Designing a nanobody against a Glossina phosphatase

The target is a low molecular weight phosphotyrosine protein phosphatase from Glossina, the tsetse fly. The sequence shown may be one domain of it.

Target sequence: MAKKILMVCSGNGLCSSIAEAVMAEIIEEAGLSYYWEVDSAAVGGWNLNYSSDEGPLSLCTDNGVLFLKRARQMRLEDFERFNYIFGMNKEIVKDLKRMAPLNCKDRIQLLGDYGLAENESIIDGPYNENNNEDLKLVYQKCTIACDAFLTEYAAIVQEMYD

Starting nanobody: QVQLVESGGGLVQPGRSLRLSCAASGYISILLYAAWYRQAPGKQRELVASIKGDGSIEYADSVKGRFTISRDNGKNTVYLQMNSLKPEDTAVYYCNVRRKGYWGQGTQVTVSS

Backbone model:
Amino acid sequence: MAKKILMVCSGNGLCSSIAEAVMAEIIEEAGLSYYWEVDSAAVGGWNLNYSSDEGPLSLCTDNGVLFLKRARQMRLEDFERFNYIFGMNKEIVKDLKRMAPLNCKDRIQLLGDYGLAENESIIDGPYNENNNEDLKLVYQKCTIACDAFLTEYAAIVQEMYD
Amino acid sequence: QVQLVESGGGLVQPGRSLRLSCAASGYISILLYAAWYRQAPGKQRELVASIKGDGSIEYADSVKGRFTISRDNGKNTVYLQMNSLKPEDTAVYYCNVRRKGYWGQGTQVTVSS
């Protein structure tokens, strides 16, 4: 049965949606789609039911165009559905641990703890969603963190089966 | 900062062998995806070989049976063993780690008498 990853950001739902897209892309590229599923959510959003009349969101990266969606609101059942729950900043991780059932708190981690320097471990910090360079920085941080997580997992799994 | 350094190219006679190396540094591992591409003058860059995180390997039809992709996880390095080289294999060979991010500068392989 596939392992389930949830990316969780603050109110606008965009940062975790970028992280979801990046993680899904890496999973597919690595041939691991049978083993992993990924989703995104937001907490603290006043209204995440944005109209889709604005069309698809997109981000131009050095590597091509990434099409984005806004994440849905976090639900309490998500804590039990997902094996890994990544907060995109420290305040989100703290909020998630406060909300979670006791048996689910150990699933909650800071995404930026993987692969990023300590002073750069906050992915969902202040940014201008209309500024392509700010979004590219979020994308780049997500790429580093998601690569590092999956690389660490792959090394652990290989040791278990050797 | 990620760097990919290719080596092992050169001028060789037809029928001979070369081994290309690509050492990756920085935060990106070759464990999830690594590939070799090549580009001959006037042609589009084409996939030569890839190795994925699930262990699956893909080769271009033109190199199957002659080329072998491999990796050394401890050195974070991917290799391309090229046997029975033909003039048609003449190209700049590029290492790629993550299809959307990380490319080397290329190493020239020339096969001619």

Numbering runs sequentially along each chain, without an antibody scheme. The site spans two helical stretches of the target, one carrying E25, I26, E29 and A30, the other I144, D147, L150 and T151, along with loop residues G31 and N63. The binder's CDR1 lies mainly along the second stretch, CDR2 meets A30 and G31, and CDR3 faces the glutamates.

All structures here are computed, and every verdict on binding is a prediction drawn from them rather than a measurement. Each mutant is made from, and compared with, the best design so far, called the working design.

1. What does R99Y do in CDR3? The binder's R99 rests against target E29 and hydrogen-bonds to it through its own backbone. Result: The mutant is expected to bind about as well, and the working design stays. Y99 still leans on E29, though the hydrogen bond goes, as does the salt bridge from binder K100 to target E25. A positive charge at 99 seems optional.

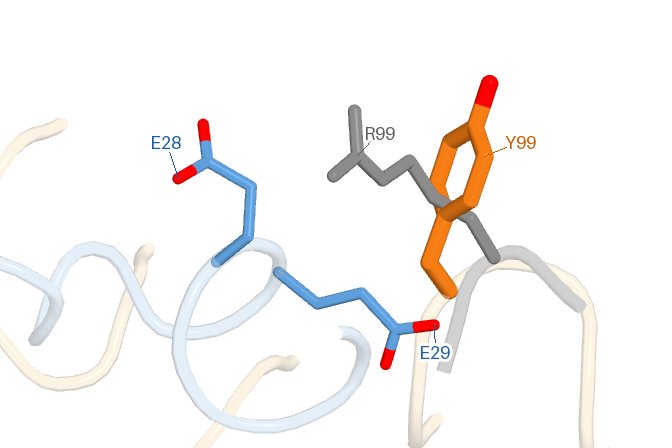
R99Y beside target E28 and E29, with the old side chain in gray, the new one in orange and target residues in blue. Throughout, dashed lines are the polar contacts of just the one model drawn; the text follows the consensus of the predictions, so the two can differ.

2. How does L32Q/R98Y fare? In CDR1, the binder's L32 sits against target A30, D147 and L150. In CDR3, R98 forms salt bridges with target E25 and E29 and touches I26. Result: The pair is expected to give a much weaker binder and is dropped. The model finds no reliable placement. Losing either a hydrophobic contact or a charge pairing could be responsible, and this mutant cannot separate them.

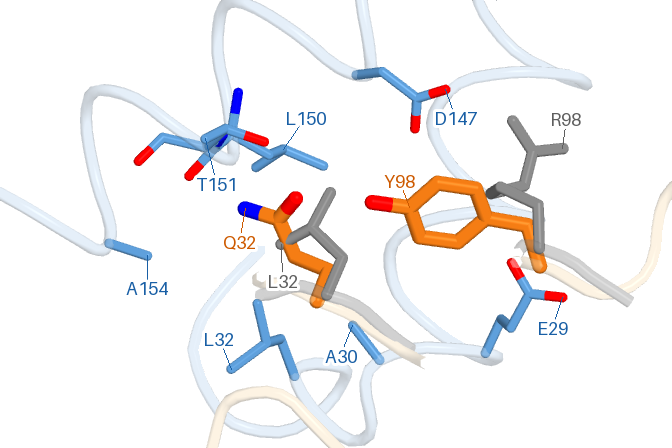
L32Q/R98Y overlaid on the working design's pose, near target E29, A30, D147 and L150.

3. What happens with L32M? The binder's leucine spans the two helices, touching target A30, D147 and L150. Result: Predicted binding is essentially unchanged, so leucine stays. M32 keeps A30 and L150 and trades D147 for I26, while binder L31 settles against target T151 and binder G101 hydrogen-bonds to target N63. A flexible hydrophobic side chain of similar size apparently serves equally well.

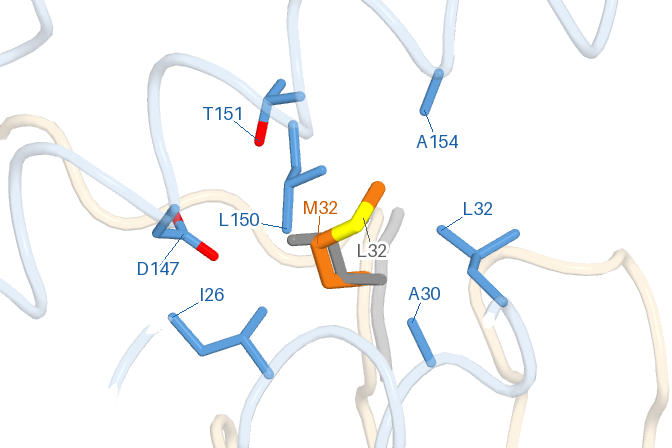
L32M among target I26, A30, D147 and L150.

4. What does L32Y do? The same binder leucine, against target A30, D147 and L150, becomes an aromatic residue. Result: A far weaker binder is expected, and the replacement is discarded. No dependable pose emerges. Since leucine and methionine both fit, tyrosine's rigid ring and polar tip probably suit this mostly nonpolar space poorly.

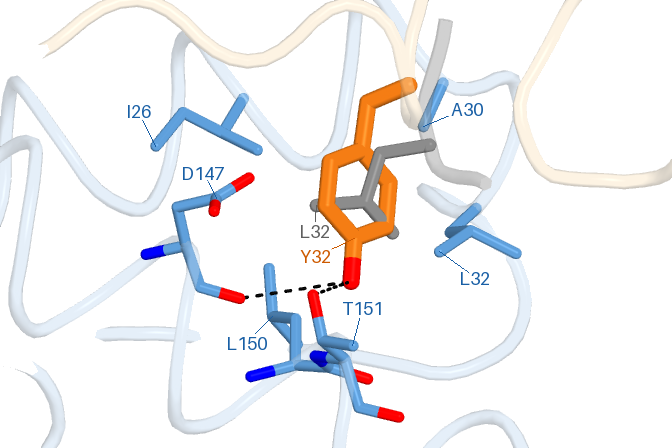
L32Y with target I26, A30, D147 and L150.

5. How does K100G affect binding? In CDR3, the binder's K100 pairs with target E25, lies against N63 and hydrogen-bonds to it through the backbone. Result: The mutant is expected to be neither stronger nor weaker, and lysine is retained. G100 only grazes N63. The salt bridge seems to add little, as is common when a flexible lysine could interact with water instead.

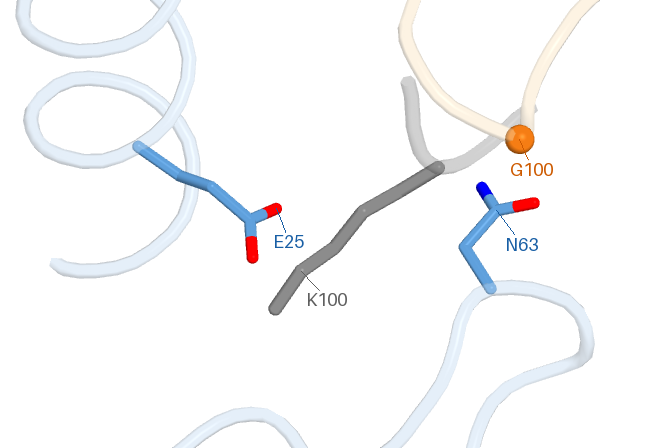
K100G near target E25 and N63.

6. What follows from G53N in CDR2? The binder's G53 makes a backbone-to-backbone hydrogen bond with target A30. Result: This is expected to be a weaker binder, so glycine remains. N53 keeps the bond and adds contact with target A30 and L32, but neighboring binder D54 loses its own backbone bond to A30. The added side chain may nudge the loop out of position.

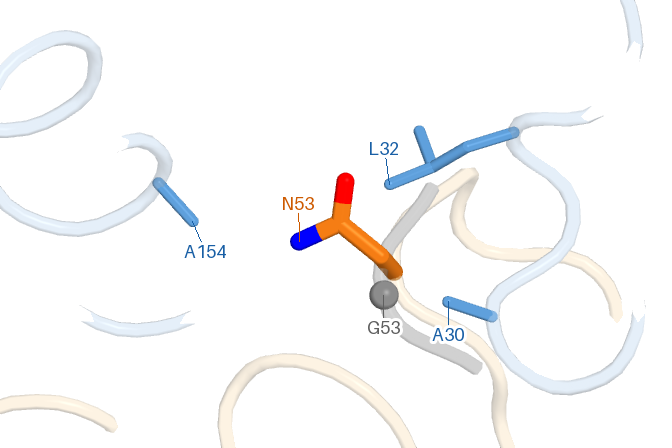
G53N beside target A30, L32 and A154.

7. What does D54M do? The binder's D54, also in CDR2, bonds backbone to backbone with target A30 and touches G31. Result: Weaker binding is expected, and the mutant is set aside. Its placement is too uncertain for contacts to explain the loss. A short polar side chain may suit this turn better than a long hydrophobic one.

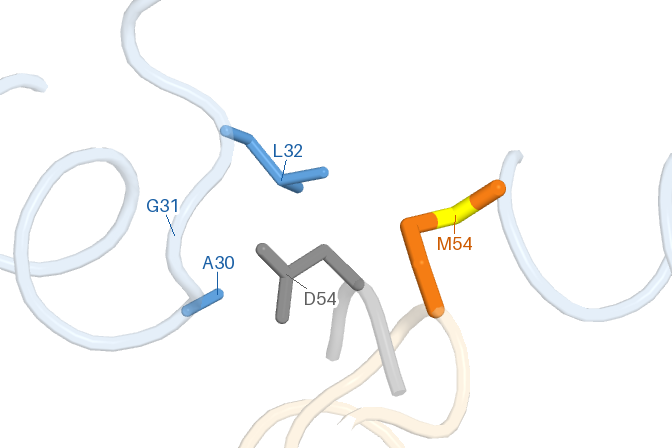
D54M near target A30, G31 and L32.

8. How does S29H/L31A fare in CDR1? The binder's S29 rests on target T151, which L31 only brushes. Result: The mutant is expected to be a stronger binder and becomes the working design. H29 keeps T151, reaches target D147 and hydrogen-bonds to it. A31 has no consistent target contact, and binder K100 loses its backbone bond to N63. Histidine donating a hydrogen bond to aspartate is a plausible source of the gain, but neither replacement is tested alone.

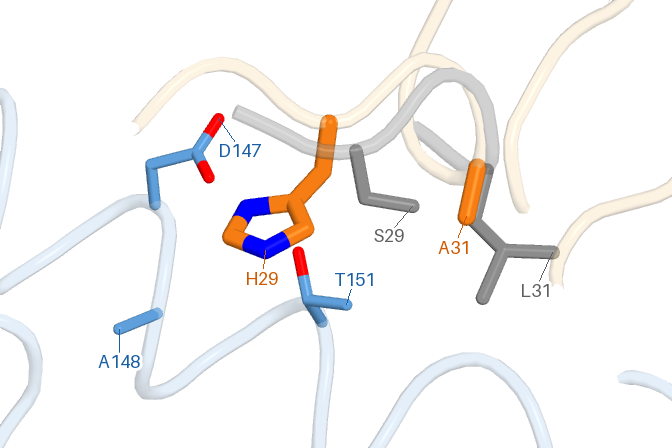
S29H/L31A beside target D147, A148 and T151.

9. What happens with D54F? The binder's aspartate still touches target G31 and shares a backbone bond with A30. Result: The prediction is for a much weaker binder, and D54 stays. F54 lies against target L32, Y35 and V157, giving up both original contacts. The new hydrophobic packing apparently cannot make up for pulling this residue away from A30.

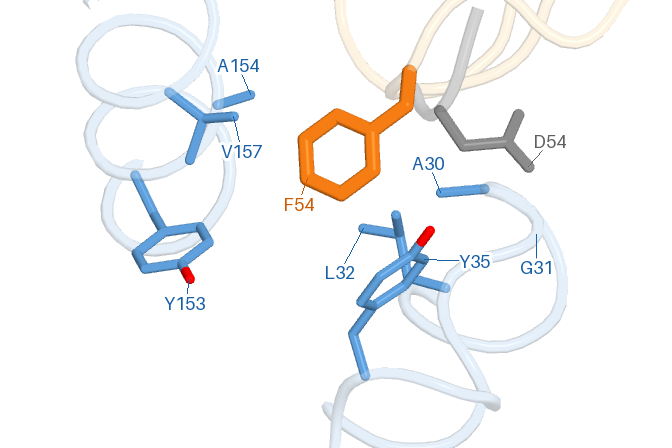
F54, from the D54F replacement, with target A30, G31, L32, Y35 and V157.

10. What does R98Y do by itself? The binder's R98 bridges to target E25 and E29 and lies against I26. Result: A far weaker binder is expected, so arginine is kept. Y98 retains only the I26 contact, and binder R99 loses a salt bridge to target E28. Neutral tyrosine probably leaves this acidic patch without its main partner. This replacement could therefore account for mutant 2, leaving the effect of L32Q unknown.

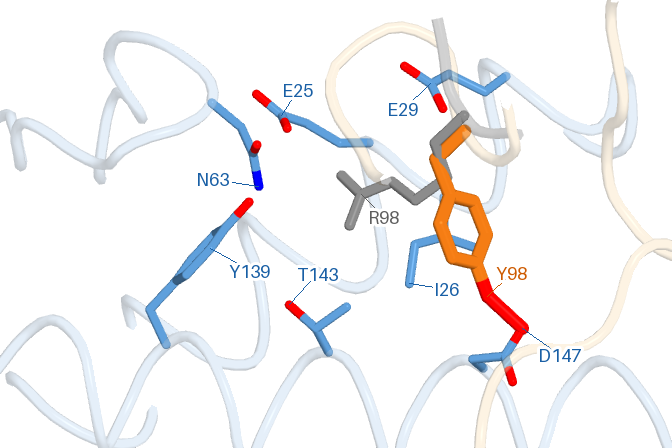
R98Y facing target E25, I26 and E29.

11. How does G53R/G101D fare? The binder's G53 holds its backbone bond to target A30, while G101 in CDR3 lightly touches target N63. Result: Together they are expected to make a much weaker binder, and neither is kept. The model cannot settle on a pose. Arginine may crowd CDR2, or aspartate may be repelled by the acidic site, but the two effects cannot be told apart.

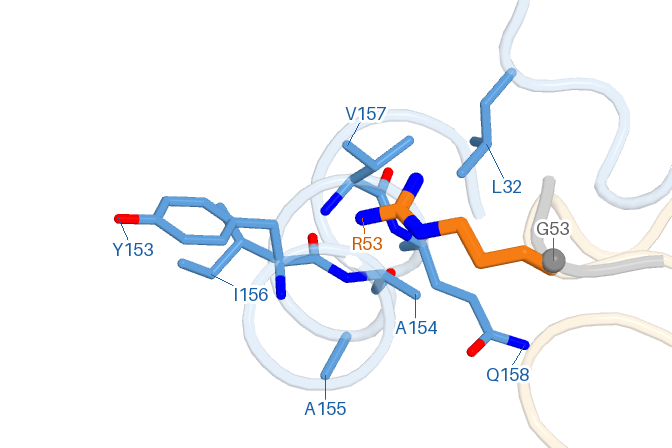
G53R overlaid on the working design's pose, near target L32, A154, A155 and Q158.

12. What follows from Y27G in CDR1? The binder's Y27 leans on target I144. Result: This mutant is expected to be a stronger binder and takes over as the working design. G27 hardly reaches I144 or D147, but binder I28 now rests on D147, H29 adds a backbone bond to it, and R98 hydrogen-bonds to target Y139. Removing the tyrosine may let its neighbors seat more closely.

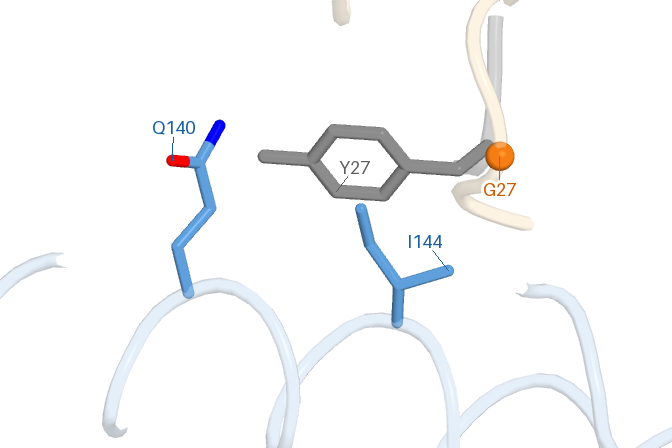
Y27G near target Q140 and I144.

13. What does D54A do? The binder's D54 contacts target G31 and bonds through its backbone to A30. Result: Binding is expected to be weaker, and the working design is unchanged. A54 preserves both contacts, so they do not explain the drop. With small and large nonpolar replacements all losing ground, aspartate may help shape the turn or keep it hydrated.

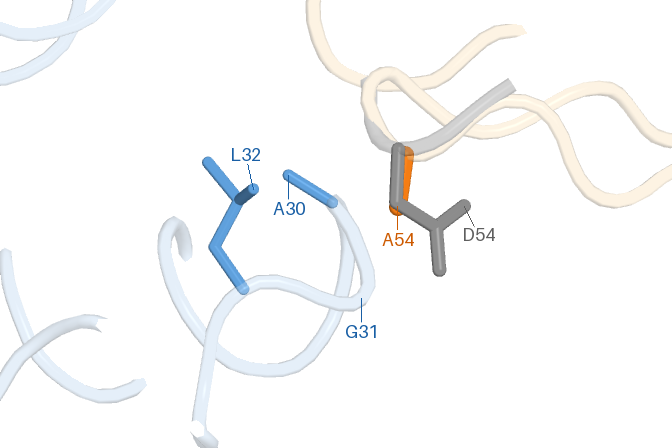
D54A beside target A30, G31 and L32.

14. What happens with G53Y? The binder's glycine meets the target through its backbone bond to A30. Result: A much weaker binder is expected, and the mutant is dropped. Y53 moves to target A154 and hydrogen-bonds to the backbone of A155. Both 53 and 54 lose their bonds to A30, and D54 leaves G31. Binder K100 and W103 gain contacts with target T61 and N63, respectively. As with asparagine, a side chain here seems to displace CDR2.

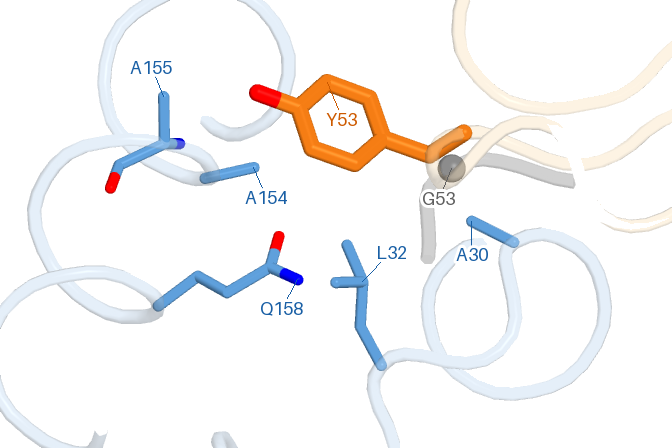
G53Y with target A30, L32, A154 and A155.

15. How does G27W fare? The binder's G27 only skims target I144 and D147. Result: The mutant is expected to be a stronger binder and is adopted as the working design. W27 lies across target T143, I144 and D147. Binder R98 gains packing against E29 but loses hydrogen bonds to Y139 and T143, and I28 eases off D147. The broad indole ring probably covers enough helix to repay its bulk, where tyrosine did not.

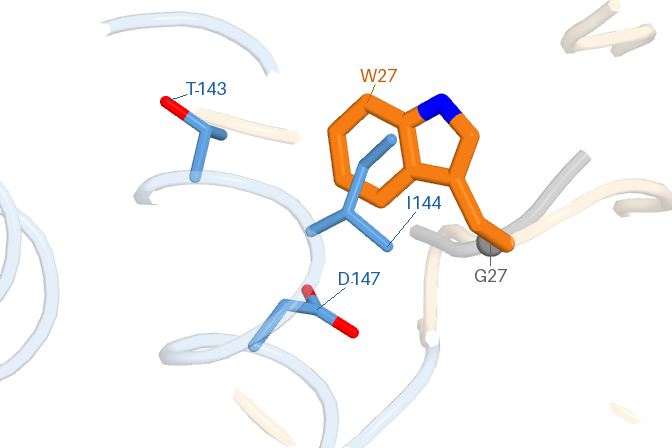
G27W against target T143, I144 and D147.

16. What does I28R/R98K do? The binder's I28 just brushes target D147, while R98 pairs with E25 and E29 and touches I26. Result: The expected outcome is a far weaker binder, so neither replacement carries forward. R28 forms salt bridges with target E29 and D147, and binder R99 picks up E25 and N63. However, K98 merely touches E29, and binder H29 loses its packing and backbone bond with D147. Lysine may lack arginine's ability to span both glutamates, or R28 may disrupt its neighbors; neither is isolated.

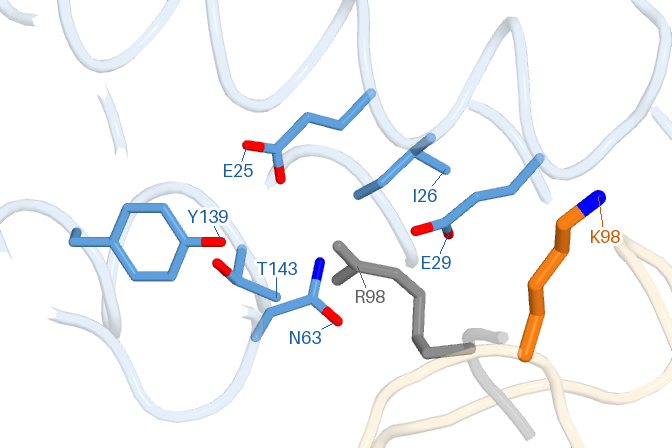
R98K near target E25, I26 and E29.

17. What follows from W27F? The binder's tryptophan covers target T143, I144 and D147. Result: This is expected to be a much weaker binder, and W27 stays. F27 reaches only I144, as tyrosine did, and binder R98 loses its packing against E29. A single ring seems to bring bulk without tryptophan's coverage.

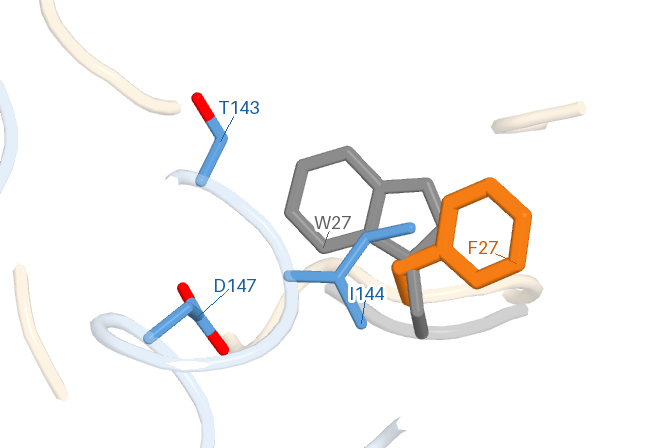
W27F beside target T143, I144 and D147.

The best design overall is mutant 15, which differs from the start by Y27W/S29H/L31A. It is expected to be a far stronger binder than the starting nanobody, and its interface is modeled with confidence.

Final nanobody: QVQLVESGGGLVQPGRSLRLSCAASGWIHIALYAAWYRQAPGKQRELVASIKGDGSIEYADSVKGRFTISRDNGKNTVYLQMNSLKPEDTAVYYCNVRRKGYWGQGTQVTVSS

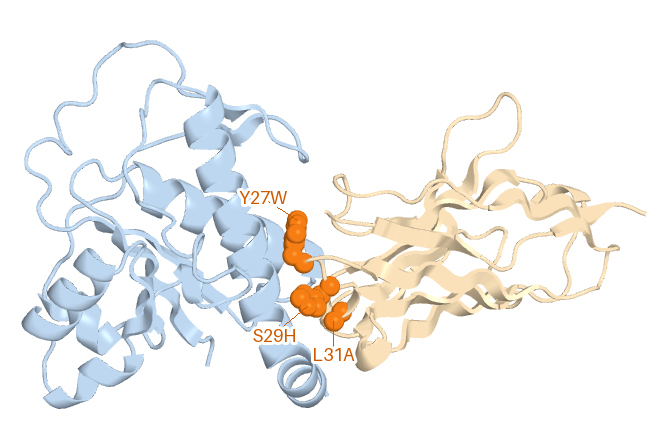
The whole final complex, with the target pale blue, the binder pale orange and side chains that differ from the start as orange spheres.

What does this target want from a binder? In CDR1, the predictions favor tryptophan at 27 across target T143, I144 and D147, and histidine at 29 bonding to D147, tested only together with alanine at 31. Binder position 32 suits leucine or methionine against target A30 and L150. In CDR2, they favor glycine at 53 and aspartate at 54, with both backbones bonded to target A30. In CDR3, they favor arginine at 98 between target E25 and E29, while 99 and 100 appear more tolerant.

The predictions argue against phenylalanine or tyrosine at 27, tyrosine at 32 or 98, added side chains at 53 and nonpolar replacements at 54. New contacts made at the expense of the A30 backbone bonds or the R98 salt bridges consistently come with weaker predicted binding.